# Reshaping an antibody interface against yeast Aim41

The target is Altered inheritance of mitochondria protein 41 (Aim41) from Saccharomyces cerevisiae: MLSAIKNKEIALKGKSADEYSLYDMYSKLISQRKDSINEFLANKRDDLVAKEQGEMDIIKKYMDQLPVSSELDIDQNVKKLLDALKTKAGEKKVQIKEIMGEIDWKSLPTEWKTSPTAIKNSIVKQFKEIFK

The starting binder is an antibody Fv: VH: QVQLVQSGAEVKKPGASVKVSCKASGYTFTDYRIHWVRQAPGQGLEWMGYITTDSGETKYHQNFKDRVTMTRDTSISTAYMELSRLRSDDTAVYYCARDIMKGTDDDFLEYWGQGTTVTVSS VL: DIVMSQSPSSLSASVGDRVTITCKSSQSIYDNLAETFIAAWYQQKPGKSPKLLIYWNSFLDSGVPDRFSGSGSGTDFTLTISSLQPEDFATYYCQQDYDPITFGQGTKLEIK

Here is the predicted structure of the unmutated complex.
């Protein structure tokens, strides 16, 4: 785990050292650890849960050092955007693909200091509750 | 209306190459990726790769990367897929497809061409 | 590559039936950040191109009737047709969206 993170970080520095690409990679590694924790909890393997949690905490430290907006900030910005789009739509039914098409993907990630993937994930996560 | 129109059927001998065209209309061609998917007779769908039409950057499935070349001509909104060193098991219908949303890395394929039948026989 | 295993490979059903088609992934395709499965379903009629039905596991594409729905749990994903119509005769494919894209082998639905 730790050596895999270091090797990836070195490779990205040598090719396309992009803080958004690193953020997306760390987010995926955390997601995989969460899946493993859920499986080990279901099998009552507290020893393996503790190991996965420790590894996830290390990944979170690396991710927190990036000059990228936090998940909380991303979710707050997305919520404001979706609330405004819902208000604009009124009683019209809105499909999520229409929301995705209205976003300026060339400028918004830079303006928000947020990866395009992180914005998309936050929209997918929040859409159904906001547009119910 | 979004439309993808592919070139006509091709019959090839083993060892030859084929180049299939996919002309897009009804949207801004450079805003979306074009994927290529094939289907052998009586079989399921096999993803071959995509081209990012703006940059020309490609991504190929490992099974095809040594034989496939995907290109585009933005001046005529047309994507191309060339498959070389054809074998009899390359006999299939070849589809181009556009992804569902611009600006994201999601690969859900909403609009499909009509398909191009490529037959490889001795 | 993530393998998508569909079942059944074929089935026959009557108009009005509730039909369920299952797809099993060889590893998790759940995205904890998006809080959904990165899965899609396609319909293909003989001699026609595939048609996207569902993306992100549960979002219906434009013009897809509400009788179609998608759900998932663990590595198991289902497409449900709540009341089968004559026009639903087709082959159905699941797809996962992690790199590289893979499809299930298909489920042929025949209407009695």

The site is mostly helical. Target residues Ile96, Met100, Trp105, Val124 and Phe127 offer nonpolar surface amid lysines such as Lys97, Lys120 and Lys128, while Ser27 to Asn38 presents a polar face.

Binder residues are labelled heavy or light, and all others belong to the target. Numbering runs sequentially along each chain. Each step is compared with the running best, initially the starting design, and only improvements carry forward. All structures and outcomes here are a model's predictions, plausible but untested by experiment.

## Step 1: What do heavy Thr104Trp and light Ala34Ser do?

Heavy Thr104, in CDR-H3, rests against Trp105 and Lys120. Light Ala34, in CDR-L1, touches Asn121 and Val124 and shares a backbone hydrogen bond with Lys125.

Prediction: The variant is predicted to bind worse. The tryptophan also reaches Met100 and Pro116, but heavy Lys102 loses its hydrogen bond to Trp105, and the serine turns toward Lys120. The added bulk may displace both loops.

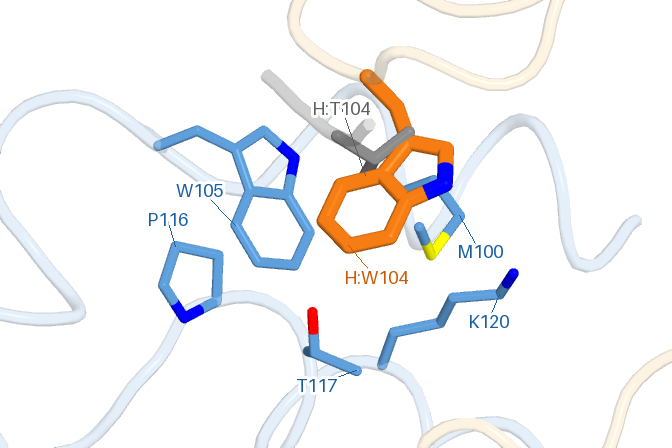
Heavy Thr104Trp near Met100, Trp105, Pro116 and Lys120, with the old side chain gray, the new one orange and target residues blue. Each close-up shows one of several predicted models, with close polar atoms joined by dashes; the discussion ignores those that don't recur across predictions.

## Step 2: How does light Asp61Asn fare?

Light Asp61, in CDR-L2, forms a salt bridge with Lys97.

Prediction: By the model, binding is about as likely. Asparagine hydrogen-bonds to the same lysine, so a neutral polar partner seems sufficient.

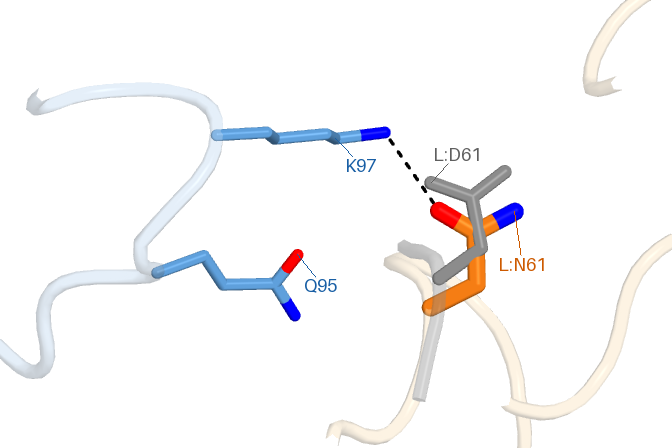
Light Asp61Asn beside Gln95 and Lys97.

## Step 3: What about light Ser28Asn, Phe59Trp and Asp61Trp?

Light Ser28 grazes Asp35. In CDR-L2, light Phe59 lies against Ile96, Phe127 and Lys128, and light Asp61 pairs with Lys97.

Prediction: This design is predicted to bind far worse. The binder shifts, losing the Phe127 contact and that salt bridge. Two tryptophans may overcrowd the loop.

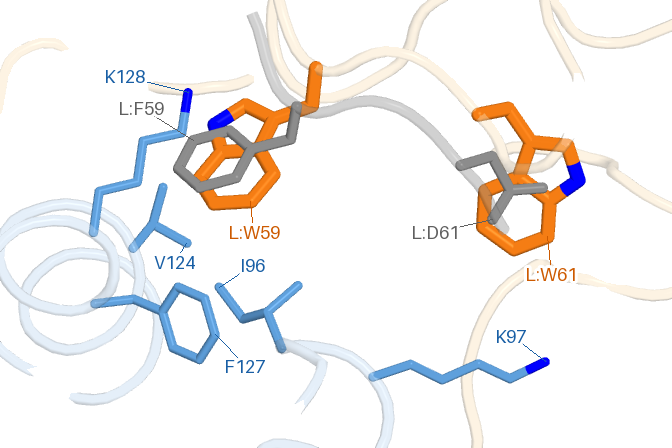
Light Phe59Trp and Asp61Trp with Ile96, Lys97, Phe127 and Lys128.

## Step 4: What does light Ser58Tyr change?

Light Ser58 hydrogen-bonds to Lys128 through both backbone and side chain.

Prediction: The variant is predicted to bind about equally well. The ring leans on Lys128, perhaps offsetting the lost hydrogen bonds.

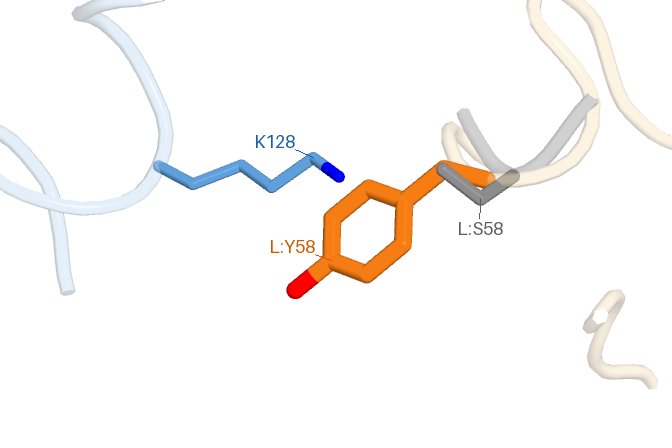
Light Ser58Tyr beside Lys128.

## Step 5: How do light Ser28Arg and Trp56Asp fare?

Light Ser28 only brushes Asp35, while light Trp56, in CDR-L2, nestles among Ile96, Met100, Lys120 and Val124.

Prediction: The design is far less likely to bind, by the model, which cannot place it reliably. Putting a small acid on a nonpolar patch is the likelier cause, though the arginine may contribute.

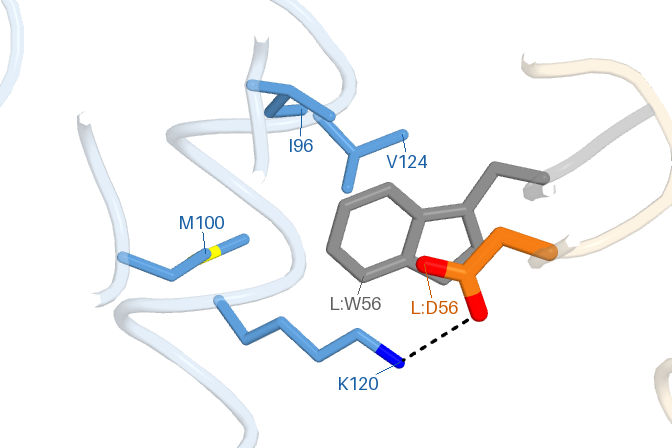
Light Trp56Asp with Ile96, Met100, Lys120 and Val124.

## Step 6: What follows from heavy Glu110Asp?

Heavy Glu110, in CDR-H3, lies along Lys97 and forms a salt bridge with it.

Prediction: Modelled binding is essentially unchanged. The shorter acid keeps the bridge, suggesting some latitude in length.

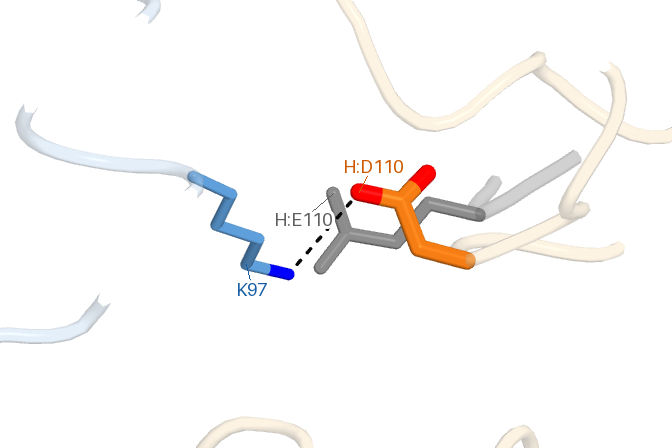
Heavy Glu110Asp beside Lys97.

## Step 7: What about heavy Met101Ile and Asp105Thr with light Glu35Tyr?

Heavy Met101 touches Lys97 and Met100, heavy Asp105 hydrogen-bonds to Thr117, and light Glu35 rests on Lys125.

Prediction: The combination is predicted to bind far worse. Isoleucine keeps both partners, but the binder moves, with threonine bonding to Lys120 and tyrosine meeting Lys28. Removing two acids may suit this lysine-rich surface poorly.

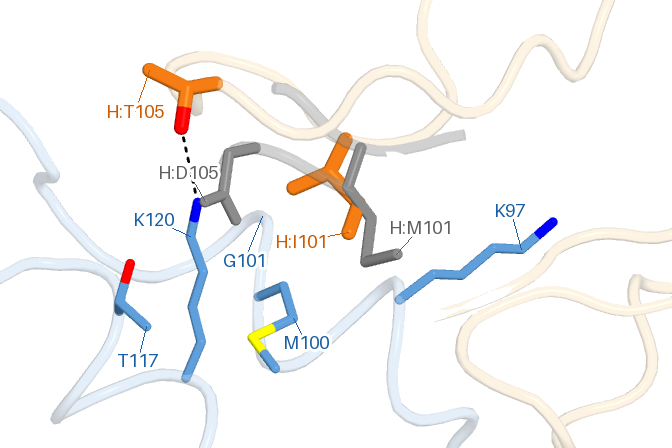
Heavy Met101Ile and Asp105Thr with Lys97, Met100, Thr117 and Lys120.

## Step 8: What do light Trp56Glu and Ser62Leu do?

Light Trp56 covers Ile96, Met100, Lys120 and Val124. Light Ser62 hydrogen-bonds to Gln95 and Lys97.

Prediction: By the model, this variant is less likely to bind. Glutamate forms a salt bridge with Lys120, and leucine touches Lys97. The charge pair apparently cannot repay the lost packing and hydrogen bonds.

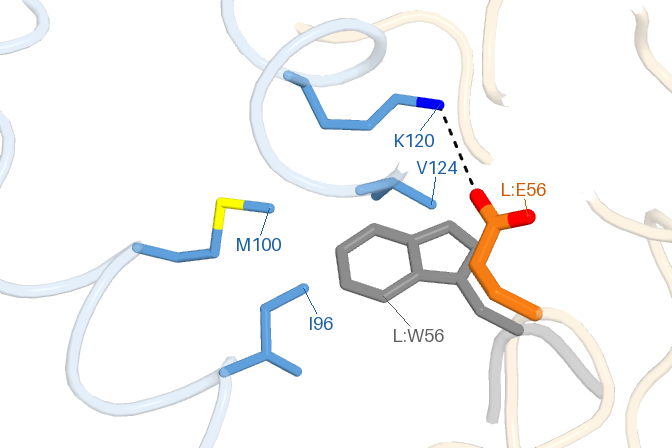
Light Trp56Glu with Ile96, Met100, Lys120 and Val124.

## Step 9: How do heavy Ile100Glu and Gly103Tyr fare?

In CDR-H3, heavy Ile100 contacts Lys97, and heavy Gly103 skims Trp105 and Pro116.

Prediction: The design is predicted to bind about the same. Glutamate adds a salt bridge to Lys97, and tyrosine meets Trp105, Lys106 and Pro116. Losses at heavy Met101 and Lys102 may cancel these gains.

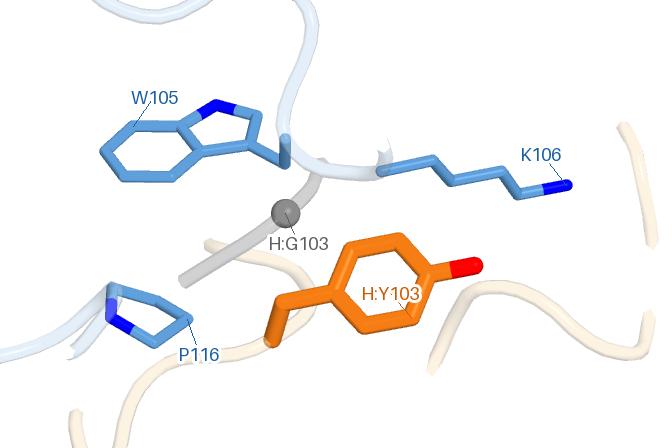
Heavy Gly103Tyr with Trp105, Lys106 and Pro116.

## Step 10: What about light Asn32Tyr, Ala34Ser and Phe59Tyr?

Light Asn32, in CDR-L1, hydrogen-bonds to Ser31 and Asp35. Light Ala34 meets Asn121, Val124 and Lys125, and light Phe59 meets Ile96, Phe127 and Lys128.

Prediction: Binding is far less likely, by the model. Light Tyr32 lands on Asp24, Met25, Ser27 and Lys28, the serine retains only Asn121, and light Tyr59 misses Phe127. CDR-L1 seems to settle differently, with no single replacement clearly responsible.

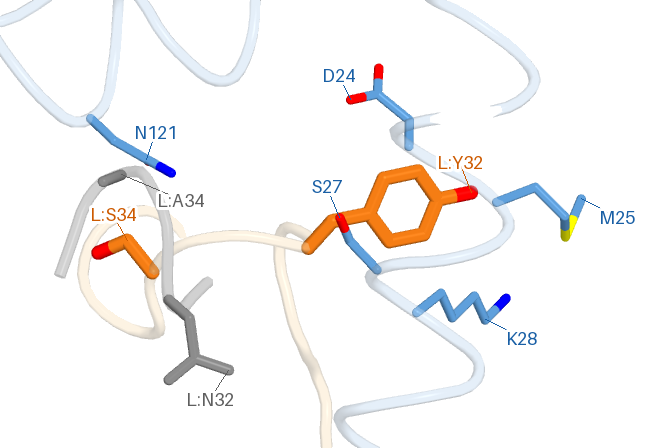
Light Asn32Tyr and Ala34Ser near Asp24, Ser27, Lys28 and Asn121, with the old binder laid onto the new pose.

## Step 11: What follows from heavy Asp106Trp with light Ala34Ser and Ser62His?

Heavy Asp106 forms a salt bridge with Lys120. Light Ala34 contacts Asn121, Val124 and Lys125, and light Ser62 bonds to Gln95 and Lys97.

Prediction: This variant is predicted to bind far worse. Tryptophan presses against Met100, Lys120 and Val124, histidine makes only a backbone bond to Gln95, and serine preserves alanine's contacts. Replacing a lysine's charge partner with bulk is a plausible cause.

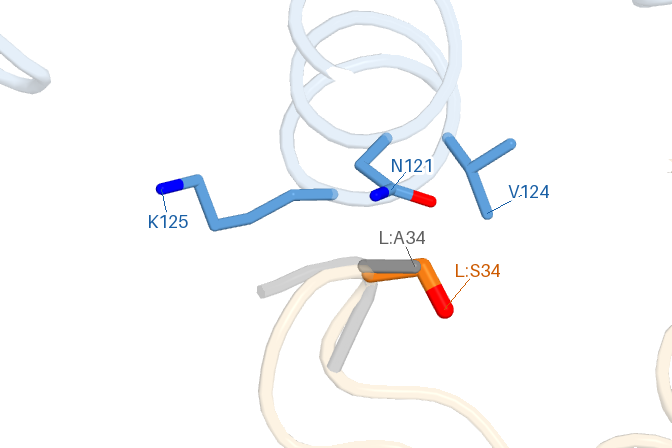
Light Ala34Ser with Asn121, Val124 and Lys125.

## Step 12: What does light Ala34Ser do alone?

Light Ala34 sits against Asn121 and Val124, its backbone bonded to that of Lys125.

Prediction: The design is about as likely to bind, by the model. Serine keeps these contacts, suggesting that the setbacks in steps 1, 10 and 11 depend on the accompanying replacements.

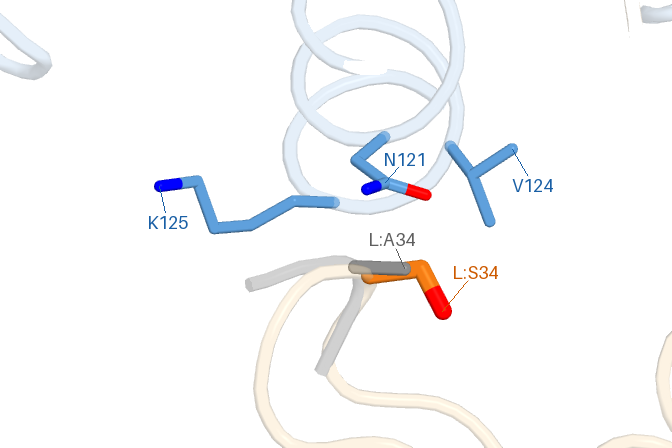
Light Ala34Ser beside Asn121, Val124 and Lys125.

## Step 13: How do light Tyr55Phe and Leu60Ser fare?

Light Tyr55, a framework residue, touches Ile96 and hydrogen-bonds to the Lys97 backbone. Light Leu60 grazes Gln95.

Prediction: Predicted binding stays level. Phenylalanine loses the hydrogen bond but packs against Ile96 and Lys97, which may compensate. The serine remains peripheral.

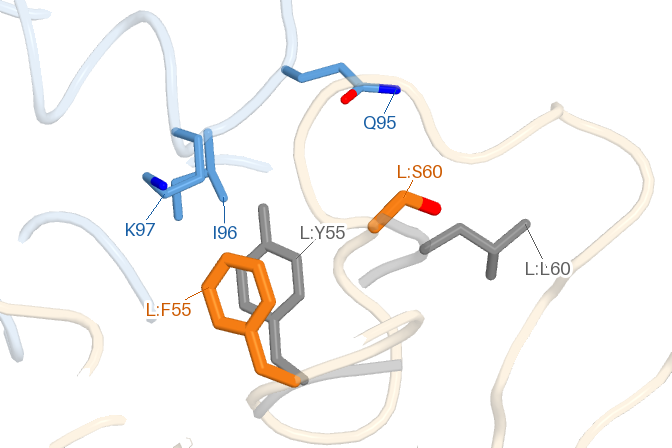
Light Tyr55Phe and Leu60Ser with Gln95, Ile96 and Lys97.

## Step 14: What does light Phe59Val change?

The ring of light Phe59 spans Ile96, Phe127 and Lys128.

Prediction: The variant is predicted to bind worse. Valine scarcely reaches Ile96 and misses the others, so it is probably too short for this surface.

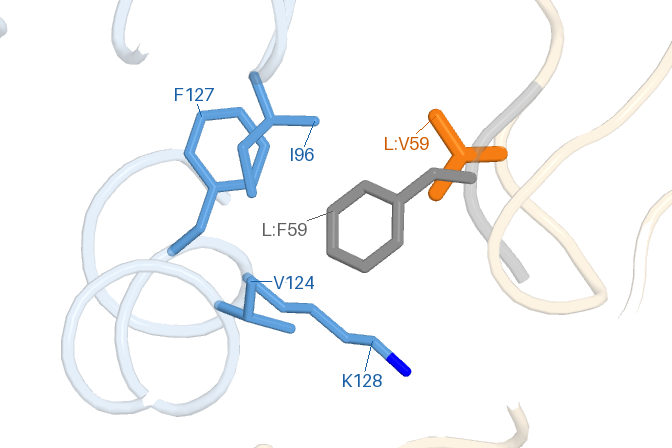
Light Phe59Val with Ile96, Val124, Phe127 and Lys128.

## Step 15: What about light Asn32Glu and Ser58Thr?

Light Asn32 hydrogen-bonds to Ser31 and Asp35, and light Ser58 to Lys128.

Prediction: By the model, the design is less likely to bind. Threonine preserves serine's bonds, while glutamate trades asparagine's for a salt bridge with Lys34. An acid may be unwelcome so near Asp35.

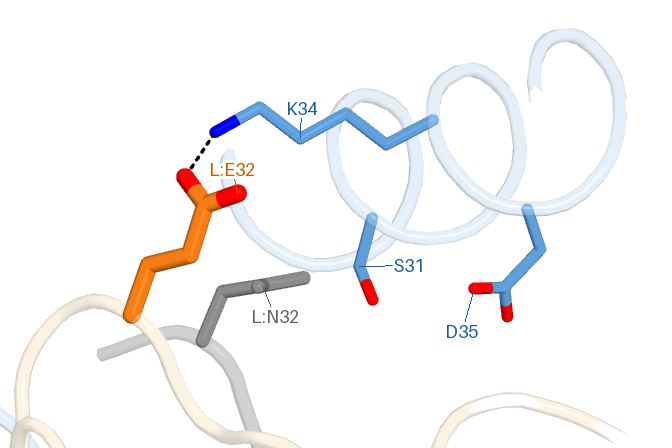
Light Asn32Glu with Ser31, Lys34 and Asp35.

## Step 16: What follows from heavy Met101Val and Lys102Pro with light Phe59Tyr?

Heavy Met101 touches Lys97 and Met100. Heavy Lys102 touches Gly101 and bonds through its backbone to Trp105. Light Phe59 contacts Ile96, Phe127 and Lys128.

Prediction: This design is predicted to bind slightly better and becomes the running best. Valine retains Met100, proline keeps the backbone bond while packing against Trp105, and tyrosine keeps phenylalanine's partners. Proline may stiffen CDR-H3, and it removes a positive charge near a lysine-rich site, but its contribution is not isolated.

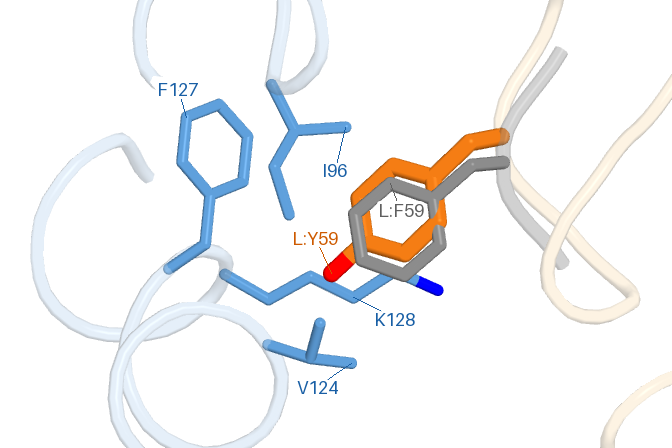
Light Phe59Tyr with Ile96, Val124, Phe127 and Lys128.

## Step 17: What does light Asn32Tyr do alone?

In the running best, light Asn32 hydrogen-bonds to Asp35 and the Ser31 backbone.

Prediction: The variant is more likely to bind, by the model, and becomes the running best. Tyrosine lies along Ser31, Lys34, Asp35 and Asn38, hydrogen-bonding to Asn38 and, through its backbone, to Ser31. Light Ser28 gains a bond to Asp35. The ring probably helps by covering more of the helix, here along a different stretch than in step 10.

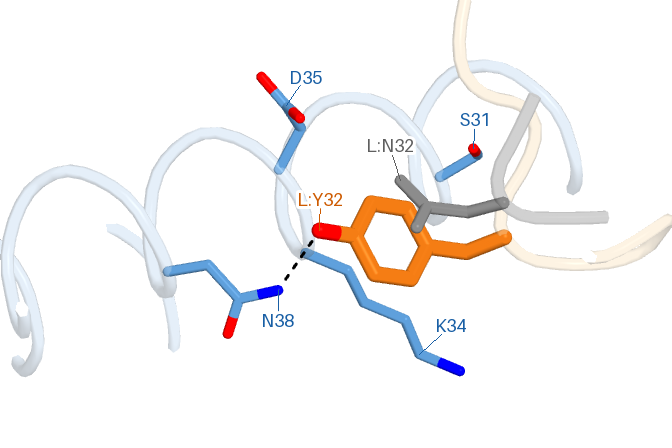
Light Asn32Tyr with Ser31, Lys34, Asp35 and Asn38.

## Step 18: What about heavy Pro102Lys with light Tyr32Asn and Tyr59Phe?

These replacements restore starting residues. Heavy Pro102 contacts Gly101 and Trp105, light Tyr32 stretches from Ser31 to Asn38, and light Tyr59 meets Ile96, Phe127 and Lys128.

Prediction: The design is probably less likely to bind, by the model, so the running best stands. Lysine lacks the backbone bond to Trp105, and asparagine reaches only Ser31 and Lys34. Phenylalanine keeps the same partners, which points tentatively to the other two positions.

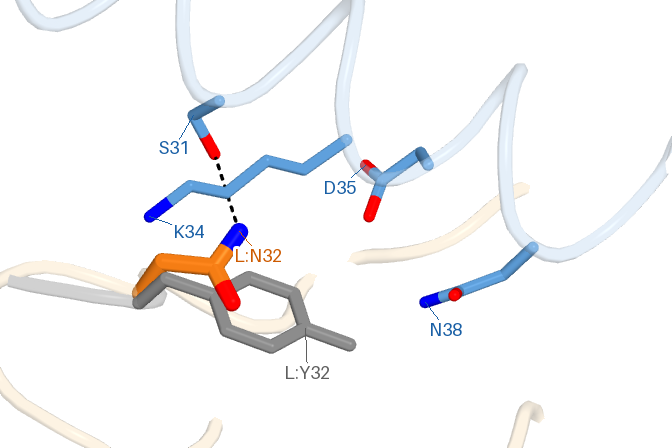
Light Tyr32Asn with Ser31, Lys34, Asp35 and Asn38.

## Step 19: How do light Leu33Asn and Ala34Ser fare?

Light Leu33, in CDR-L1, touches Ser27 and Asn121. Light Ala34 touches Asn121 and Val124 and bonds to the Lys125 backbone.

Prediction: The variant is predicted to bind better, and both replacements are kept. Asparagine retains leucine's partners and adds a hydrogen bond to the Ser27 backbone. Serine keeps its packing but loses the Lys125 bond. Asparagine may suit these polar neighbours better than leucine, though it is never tested alone.

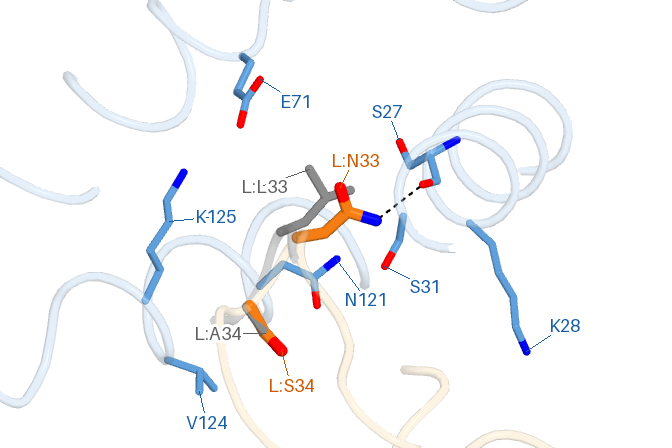
Light Leu33Asn and Ala34Ser with Ser27, Asn121, Val124 and Lys125.

## The resulting design

The overall best comes from step 19: VH: QVQLVQSGAEVKKPGASVKVSCKASGYTFTDYRIHWVRQAPGQGLEWMGYITTDSGETKYHQNFKDRVTMTRDTSISTAYMELSRLRSDDTAVYYCARDIVPGTDDDFLEYWGQGTTVTVSS VL: DIVMSQSPSSLSASVGDRVTITCKSSQSIYDYNSETFIAAWYQQKPGKSPKLLIYWNSYLDSGVPDRFSGSGSGTDFTLTISSLQPEDFATYYCQQDYDPITFGQGTKLEIK

It carries heavy Met101Val and Lys102Pro with light Asn32Tyr, Leu33Asn, Ala34Ser and Phe59Tyr, and is predicted to bind far better than the start. All three replacements from step 10 are present, so their modelled effect depends on the surrounding sequence.

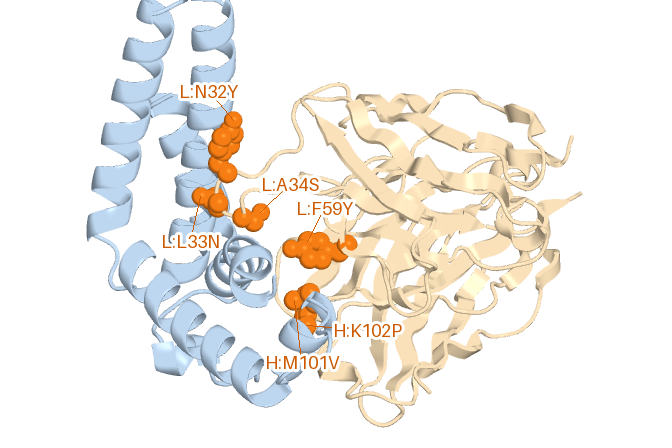
The final complex, with the target pale blue, the binder pale orange and side chains that differ from the start as orange spheres.

## What does this target want from a binder?

The predictions favor aromatic rings on the nonpolar patch: light Trp56 over Ile96, Met100 and Val124, and phenylalanine or tyrosine at light positions 55 and 59. On the polar helix, they favor light Tyr32 lying between Ser31 and Asn38, followed by the small polar pair light Asn33 and Ser34.

In CDR-H3, the favored design sets compact heavy Val101 and Pro102 against Met100 and Trp105. Acids meet the lysines, with heavy Asp105 and Asp106 at Lys120, and heavy Glu110 and light Asp61 at Lys97, where a shorter acid or one neutral partner appears acceptable.

The predictions discourage acids at light positions 32 and 56, valine at light 59, and added tryptophans at heavy 104 and 106 or light 59 and 61. Only the valine is tested alone, so the other cautions are less certain.